The target was an S24 family peptidase from an unclassified Paenibacillus, and the sequence used may represent one domain of the protein. The site considered here combined a helical stretch near the N-terminus with several strands and their neighboring loops.

Target sequence: MPCNSPFLKILYQIISSWRRNMGKFSYRATDNSMSGDRIYIGDVLIIEETQSYLPNEICAIANQSDISMLEFRRVEETETGHRLKASNIEIKEEIREHVIIVGRVVMAYRTP

The binder was a 112-residue nanobody (VHH).

Starting sequence: EVQLVESGGGLVQAGGSLRLSCVASGITIEGLLVAWYRQPPGNERDWVATIQGRKPYYADSVKGRFTVSRDNAKNTLYLQMNSLEPEDTATYYCWDNFLQIWGQGTLVTVSS

In silico complex, binder last:
């Protein structure tokens, strides 16, 4: 189904060129947590592998129960843990003591 | 025509080892998030291991016993399973985030 899409084939070629930039990977979003940034389910995100981040950056966060299902949040450090902010207004801010940051979103491609 | 095909499953004694393979066709998996899941008989599918970029991640239940790897030249994801226990009995599935597709699965049975 999506494997025959001309759009996905073109995106695949673009992603392949970014593999040469070492330290980046692609992830197709599985939720709408960052819809305030116009990132929706099915969009292709390019993630730079890093544990460093700024408060305004969108971080990719590993879920300890299933690391394949990344979460995307802006992250602020606090004395008691990490404040995680989605841009989707339906998702409440939360404080989480331990967070595994796998990277930051550097590019997003909207899929039709 | 895009497929993930698992192989390498079988019957093995407790304490033994198996290596599973997942061969991808129609998509190059280098640079993509790809993962292993397993479904024990009569239970839900559980996450096992993920390779994301060059970084492997493991569920706590398999950490130290299983190793996930990717051979980019062969477009193949591997799962090396050591020190197998009867609780590892399951059908093992390969999953690709980019197209969000599953393989057909390969059955692993660990006998005591």
């Amino acid at each position: 189904m999506p494997c025959n899409s001309p759009f996905l084939k073109i995106l695949y070629q673009i992603i392949s060129s970014w593999r040469r930039n070492m330290g980046k990977f692609s992830y197709r979003a599985t939720d709408n947590s960052m819809s305030g940034d116009r990132i929706y389910i099915g969009d292709v995100l390019i993630i730079e592998e890093t544990q460093s981040y700024l408060p305004n950056e969108i971080c990719a966060i590993a879920n300890q129960s299933d690391i394949s299902m990344l979460e995307f949040r802006r992250v602020e450090e606090t004395e008691t843990g990490h404040r995680l902010k989605a841009s989707n207004i339906e998702i409440k801010e939360e404080i989480r003591e331990h967070v595994i940051i796998v990277g930051r979103v550097v590019m997003a491609y909207r899929t039709p | 025509e895009v497929q993930l095909v698992e192989s390498g499953g079988g019957l093995v004694q407790a304490g033994g080892s198996l290596r599973l393979s997942c061969v991808a066709s129609g998509i190059t998996i280098e640079g993509l998030l790809v993962a292993w899941y397993r479904q024990p008989p009569g239970n839900e599918r559980d996450w096992v291991a993920t390779i994301q970029g060059r970084k492997p991640y493991y569920a706590d239940s398999v950490k130290g016993r299983f190793t996930v790897s990717r051979d980019n030249a062969k477009n193949t994801l591997y799962l090396q399973m050591n020190s197998l226990e009867p609780e590892d009995t399951a059908t093992y599935y390969c999953w690709d985030n980019f197209l969000q597709i599953w393989g057909q699965g390969t059955l692993v049975t660990v006998s005591s």

All structures and binding effects described here were computed, and none was measured. Residues were numbered sequentially along each chain, not by an antibody scheme. Each variant was built on and compared with the baseline, the best design up to that point. The first baseline was the starting nanobody, which the model could not place reliably on the target.

## Variant 1: F98R

F98R, in the binder's CDR3, was predicted to impair binding. The swap replaced an aromatic ring with a long, positively charged side chain. Neither version docked convincingly, so no contact could explain the decline, and F98 was kept.

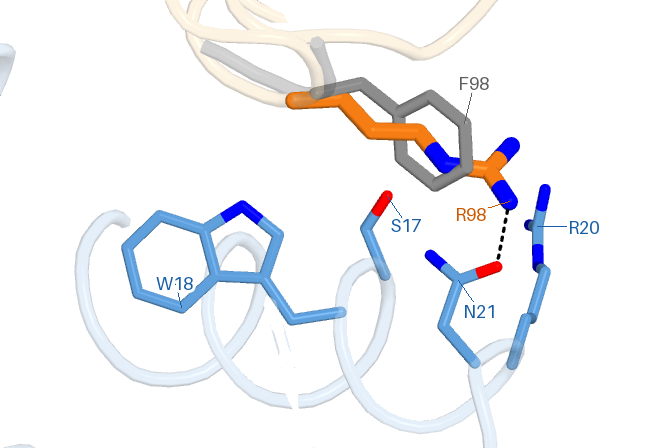
F98R near target S17, W18, R20 and N21, with the old binder overlaid on the new pose, the old side chain in gray, the new one in orange and target residues in blue. Here and below, any dashes link polar atoms that lie close in one sampled model; only those that persist from model to model count as bonds in the text.

## Variant 2: Q52E

With Q52E in CDR2, the nanobody was less likely to bind, by the model. Glutamate kept roughly the shape of glutamine while adding a negative charge. The binder's placement remained uncertain, and the swap was dropped.

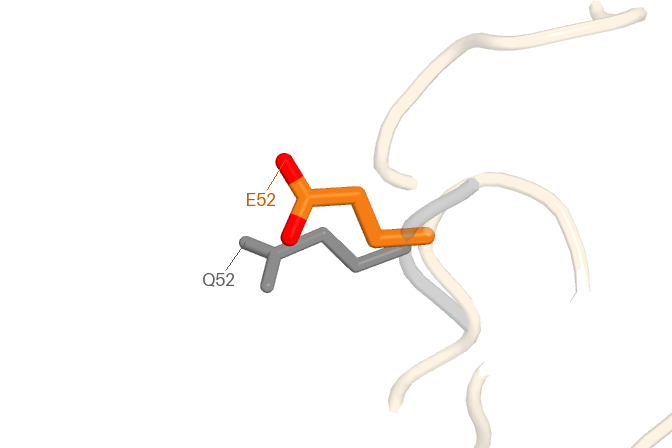
Q52E, with the old binder overlaid on the new pose and no target residue near enough to draw.

## Variant 3: R54S+N97Y

The pair R54S+N97Y was predicted to impair binding. It removed a positive charge from CDR2 and put a bulky ring in CDR3. With no dependable complex to inspect, neither swap could be singled out, and both were discarded.

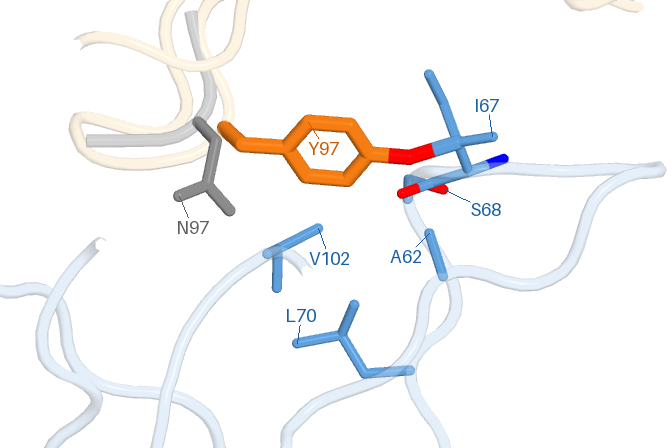
N97Y near target A62, I67, S68, L70 and V102, with the old binder overlaid on the new pose.

## Variant 4: N97M

N97M also lowered the modelled likelihood of binding. Methionine took away the CDR3 amide's ability to donate hydrogen bonds, although the unresolved pose left it unclear whether that mattered. The baseline retained N97.

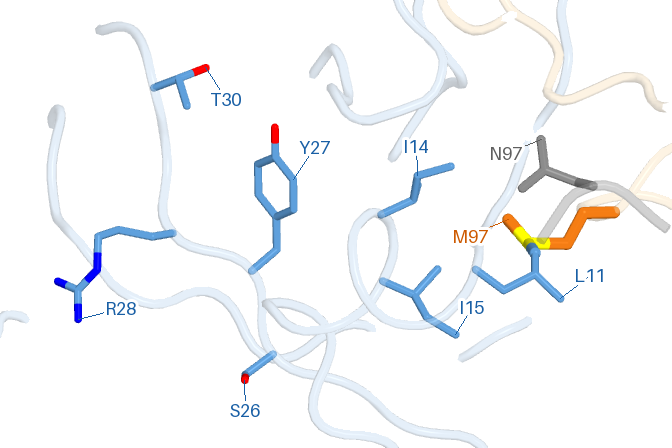
N97M with target L11, I14, I15, S26, Y27, R28 and T30.

## Variant 5: G31I+N97D

Binding was predicted to suffer with G31I+N97D. A branched side chain replaced a flexible CDR1 glycine, and an acid replaced the CDR3 amide. The model again found no settled arrangement to account for the result, and the pair was set aside.

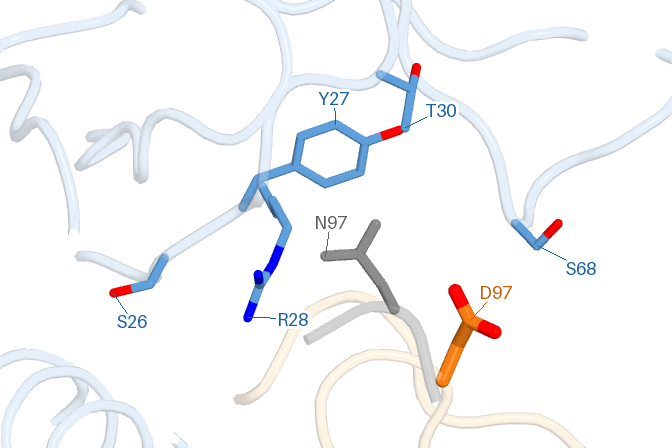
N97D with target S26, Y27, R28, T30 and S68.

## Variant 6: T50M

T50M made the nanobody less likely to bind, by the model. This CDR2 swap traded a small hydroxyl-bearing side chain for a longer, nonpolar one. Docking was too uncertain to reveal a cause, and T50 stayed.

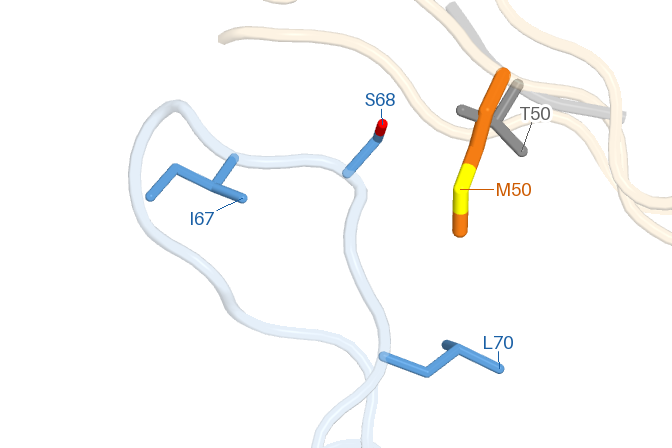
T50M with target I67, S68 and L70.

## Variant 7: R54E

R54E left predicted binding essentially unchanged. Although it reversed a charge in CDR2, the new glutamate found no consistent partner on the target. The starting sequence remained the baseline.

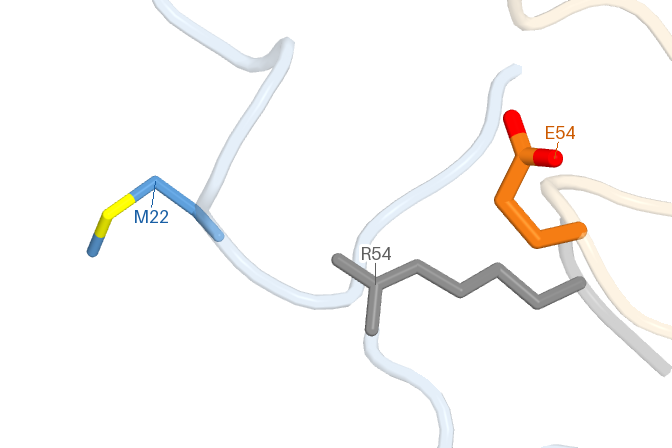
R54E beside target M22.

## Variant 8: F98Q

F98Q was predicted to impair binding. Like arginine before it, glutamine put a polar group in place of the CDR3 ring. Both results suggested a preference for hydrophobic character here, but no reliable pose supported that inference, and the swap was rejected.

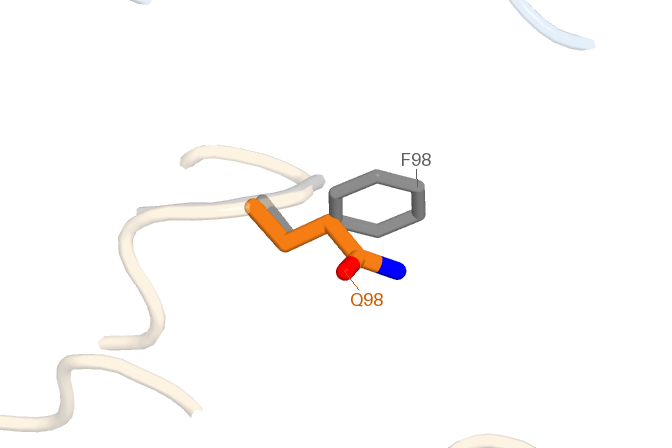
F98Q, with the old binder overlaid on the new pose and no target residue within drawing range.

## Variant 9: Q52M

Q52M was predicted to improve binding greatly. The nanobody now adopted a defined pose, with M52 of CDR2 resting against target F25, I67 and V102. A flexible, nonpolar side chain plausibly suited this hydrophobic patch, where an amide would be costly to bury and the acid of Q52E costlier still. This variant became the baseline.

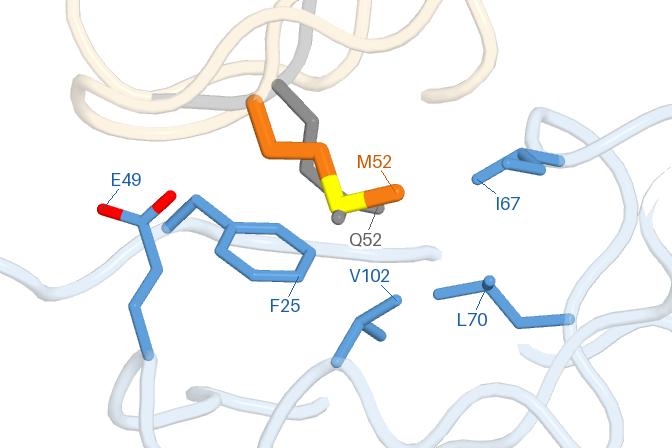
Q52M with target F25, E49, I67, L70 and V102.

## Variant 10: F98Y

F98Y made no appreciable difference to predicted binding. In CDR3, F98 had lain against target L11, I15 and V44 while its backbone hydrogen-bonded to R28. Tyrosine kept the bond and the V44 contact but lost the helix residues L11 and I15. Elsewhere, binder E30 stopped pressing against target R19, and binder Y58 and D60 lost hydrogen bonds to target Q64. These losses carried no evident net cost, and F98 was retained.

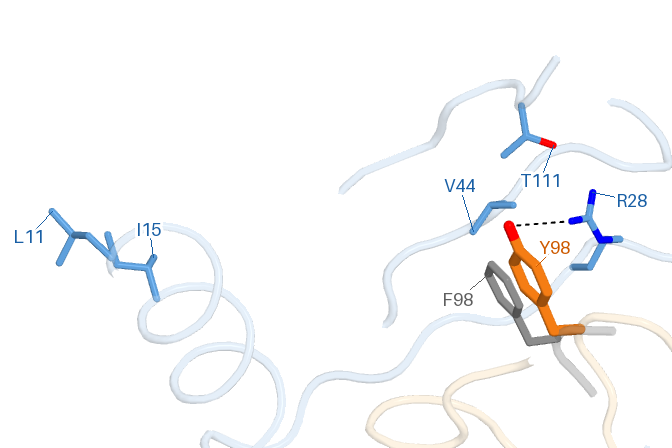
F98Y with target L11, I15, R28, V44 and T111.

## Variant 11: G31D+A59S

With G31D+A59S, the binder was far less likely to bind, by the model. In CDR1, D31 preserved glycine's backbone hydrogen bond to target S26 and added a salt bridge to R19, while binder T28 and L32 reached target Y12. In CDR2, S59 lost alanine's glancing contact with target Q64.

The binder also lost L33's contact with target F25, along with the backbone hydrogen bonds from K55 to target E49 and from Y58 to target Q64. Gains along the helix may have come at the expense of the rest of the interface, though the two swaps could not be separated. Neither was kept.

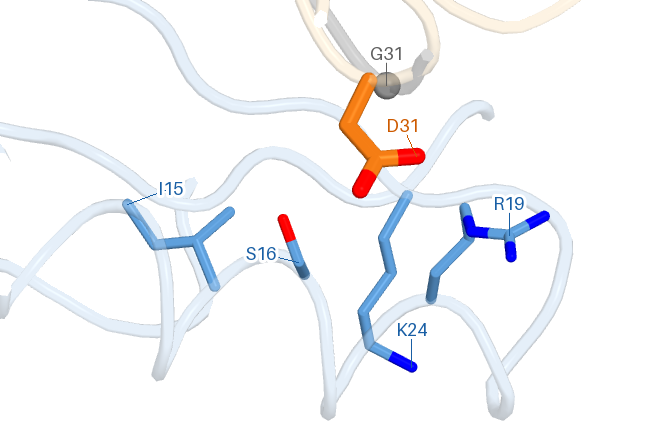
G31D with target I15, S16, R19 and K24.

## Variant 12: Y58V+F98L

Y58V+F98L was predicted to improve binding. In CDR2, V58 gave up tyrosine's backbone hydrogen bond to target Q64, and binder D60 also released that residue. In CDR3, L98 maintained contact with target I15 and V44 and the backbone bond to R28, although it engaged L11 less clearly than phenylalanine had.

Binder G26 and I27 gained a backbone hydrogen bond and a close contact, respectively, with target Y12. The smaller leucine may have let CDR1 settle against the helix, but neither swap was tested alone. Both entered the baseline.

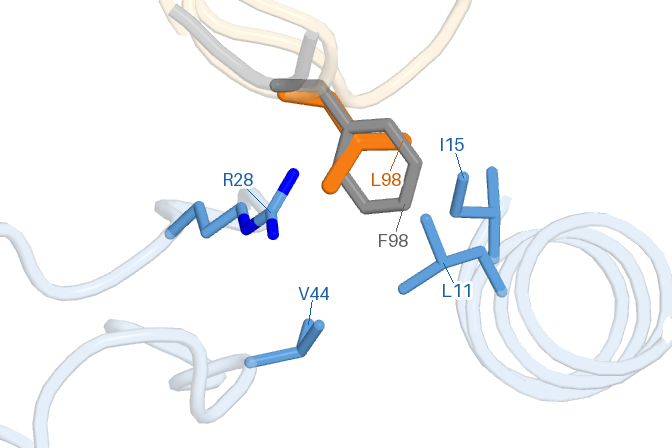
F98L with target L11, I15, R28 and V44.

## Variant 13: A35L+L98V

A large drop in predicted binding followed A35L+L98V. In CDR1, L35 pressed against target S68, which alanine had only grazed. In CDR3, V98 kept the backbone bond to target R28 but left I15 and V44 for L11, S26 and Y27.

The binder gained contacts from G31, Y37 and M52 to target S26, S68 and I67, respectively. However, its E30 lost a salt bridge to target R19, and its L33 lost target S68 and L70. Leucine may have crowded L33, or valine may have been too short to reach V44. The baseline stood.

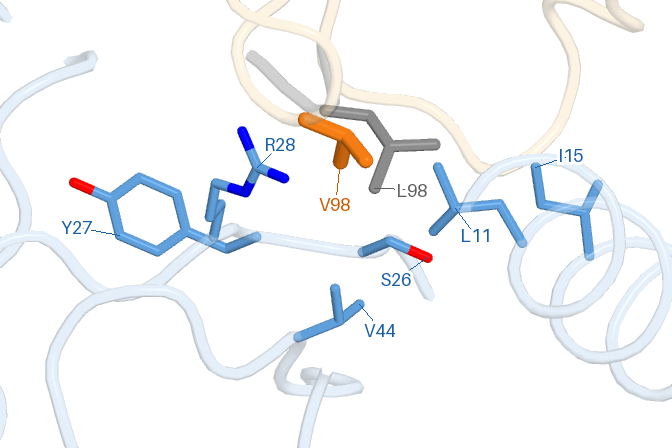
L98V with target L11, I15, S26, Y27, R28 and V44.

## Variant 14: G53W

The nanobody was about as likely to bind with G53W, by the model. The CDR2 glycine had only skimmed target K24, F25 and E49, whereas tryptophan covered M22, G23, K24 and E49 and made a backbone hydrogen bond to E49. Meanwhile, binder E30 lost its salt bridge to target R19, and binder W95 parted from target M69. Gains and losses may have cancelled, and the swap was not adopted.

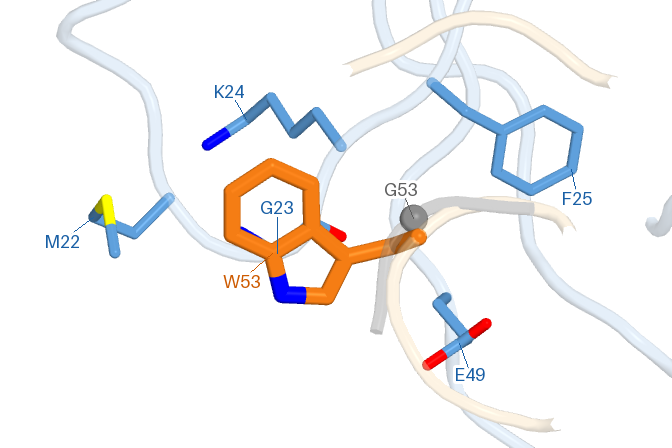
G53W with target M22, G23, K24, F25 and E49.

## Variant 15: N97Q

N97Q was predicted to improve binding. In CDR3, asparagine had rested on target Y27 and hydrogen-bonded to the backbone of R28. Glutamine did both and also lay against R28, although binder L33 lost contact with target L70. The extra methylene probably gave a closer fit while preserving the amide, which the less favorable methionine, aspartate and tyrosine variants had lacked. Q97 joined the baseline.

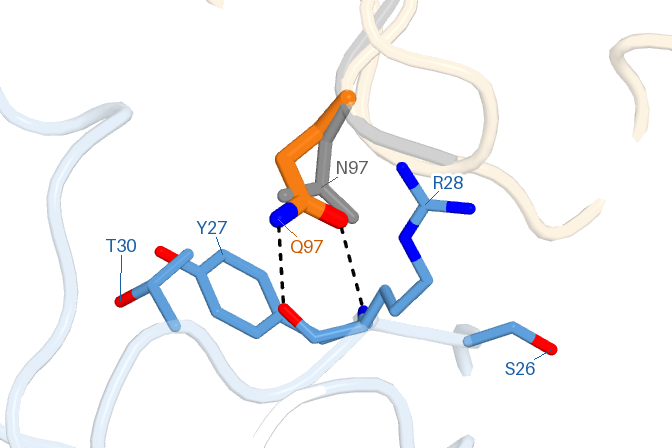
N97Q with target S26, Y27, R28 and T30.

## Variant 16: T28M+R54Q

Predicted binding held level with T28M+R54Q. In CDR1, M28 brushed target I15 and R19 as threonine had, and also Y12. In CDR2, Q54 reproduced arginine's contact with target M22 and its backbone bond to E49, suggesting that the charge was dispensable. Binder I27 and M52 gained contacts with target I15 and I67, respectively, while binder G26 lost its bond to target Y12. The pair was not carried forward.

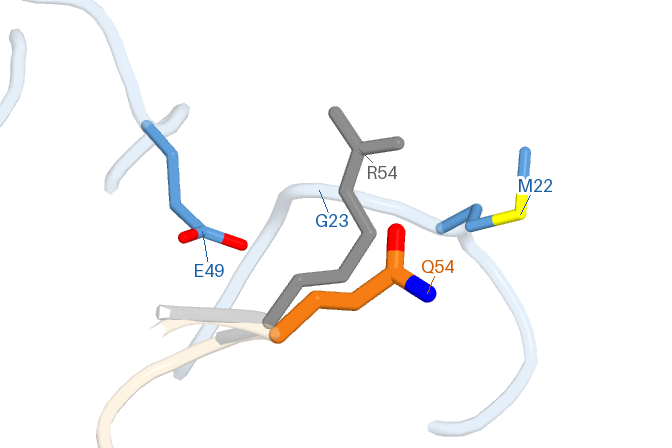
R54Q with target M22, G23 and E49.

## Variant 17: Q100E

Q100E had little effect on predicted binding. The CDR3 glutamine had made only slight contact with target R28 and T30, and glutamate formed no lasting interaction despite the nearby arginine. Binder E30 lost its salt bridge to target R19, and binder L98 lost a contact with target L11, which appeared to be marginal. Q100 was kept.

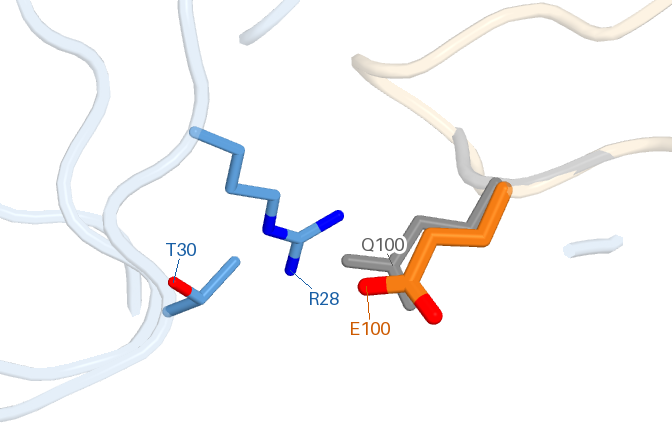
Q100E with target R28 and T30.

## Variant 18: L32Q+Q97Y

L32Q+Q97Y was predicted to impair binding severely, and the pose shifted. In CDR1, Q32 exchanged leucine's hydrophobic contact with target I15 for a hydrogen bond to S26. In CDR3, Y97 lay against target Y27 and S68 but lost both the contact and the hydrogen bond with R28.

Binder M52 gained target I67, but binder E30 left target R19 and binder T50 lost its hydrogen bond to target S68. Either swap could have dislodged the nanobody, since each removed an existing interaction. Both were discarded.

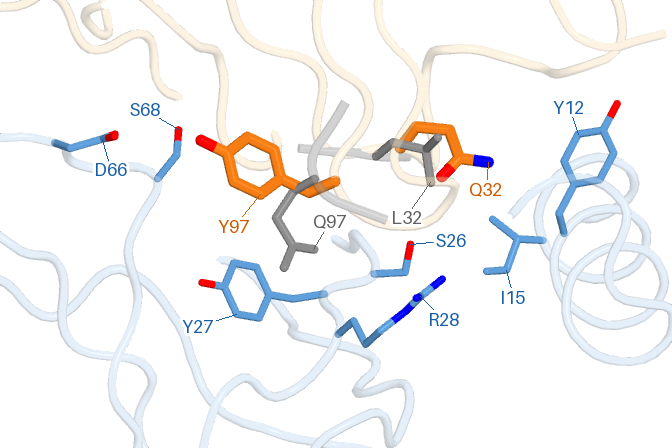
L32Q+Q97Y with target Y12, I15, S26, Y27, R28, D66 and S68.

## Final design

The best design was variant 15, which carried Q52M+Y58V+N97Q+F98L. By the model, it was far more likely to bind than the starting nanobody, and its interface was predicted with confidence.

Final sequence: EVQLVESGGGLVQAGGSLRLSCVASGITIEGLLVAWYRQPPGNERDWVATIMGRKPYVADSVKGRFTVSRDNAKNTLYLQMNSLEPEDTATYYCWDQLLQIWGQGTLVTVSS

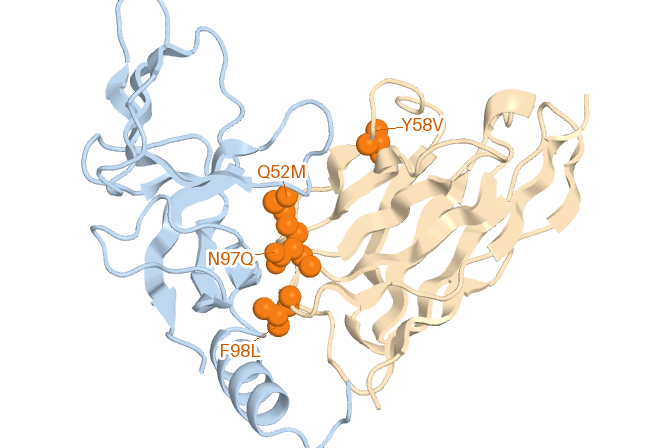
The final complex, with the target in pale blue, the binder in pale orange and side chains that differ from the start as orange spheres.

## What the predictions favored

The clearest preference was for a flexible hydrophobic side chain at binder position 52, where methionine met target F25 and V102. In CDR3, the predictions favored glutamine at 97, lying along target Y27 and R28 and bonding to the R28 backbone. At 98 they favored a side chain with enough nonpolar bulk for the target's L11, I15 and V44 patch. Leucine served in the best design, alongside V58, and aromatic rings were tolerated.

The remaining interface came from the starting sequence and was less thoroughly tested. Binder I27, L32 and L99 supplied hydrophobic contacts to the target helix, and L33 lay against target F25, Y27 and S68. Binder Y37, W47, T50, Y57 and W95 covered the target loop from D66 to M69, with Y37 and T50 providing hydrogen bonds. The binder backbone bonded to target S26 through G31 and to E49 through R54 and K55. The salt bridge from binder E30 to target R19 could be lost without a clear penalty.

The predictions argued against polar or charged replacements at 52, against arginine or glutamine at 98, against losing the amide at 97 and against methionine at 50, although much of this evidence came from uncertain poses. G31D+A59S, A35L+L98V and L32Q+Q97Y were strongly disfavored as pairs. Extra bulk at 53 and charge changes at 54 or 100 offered no predicted gain, so new contacts alone were a poor guide to a better design.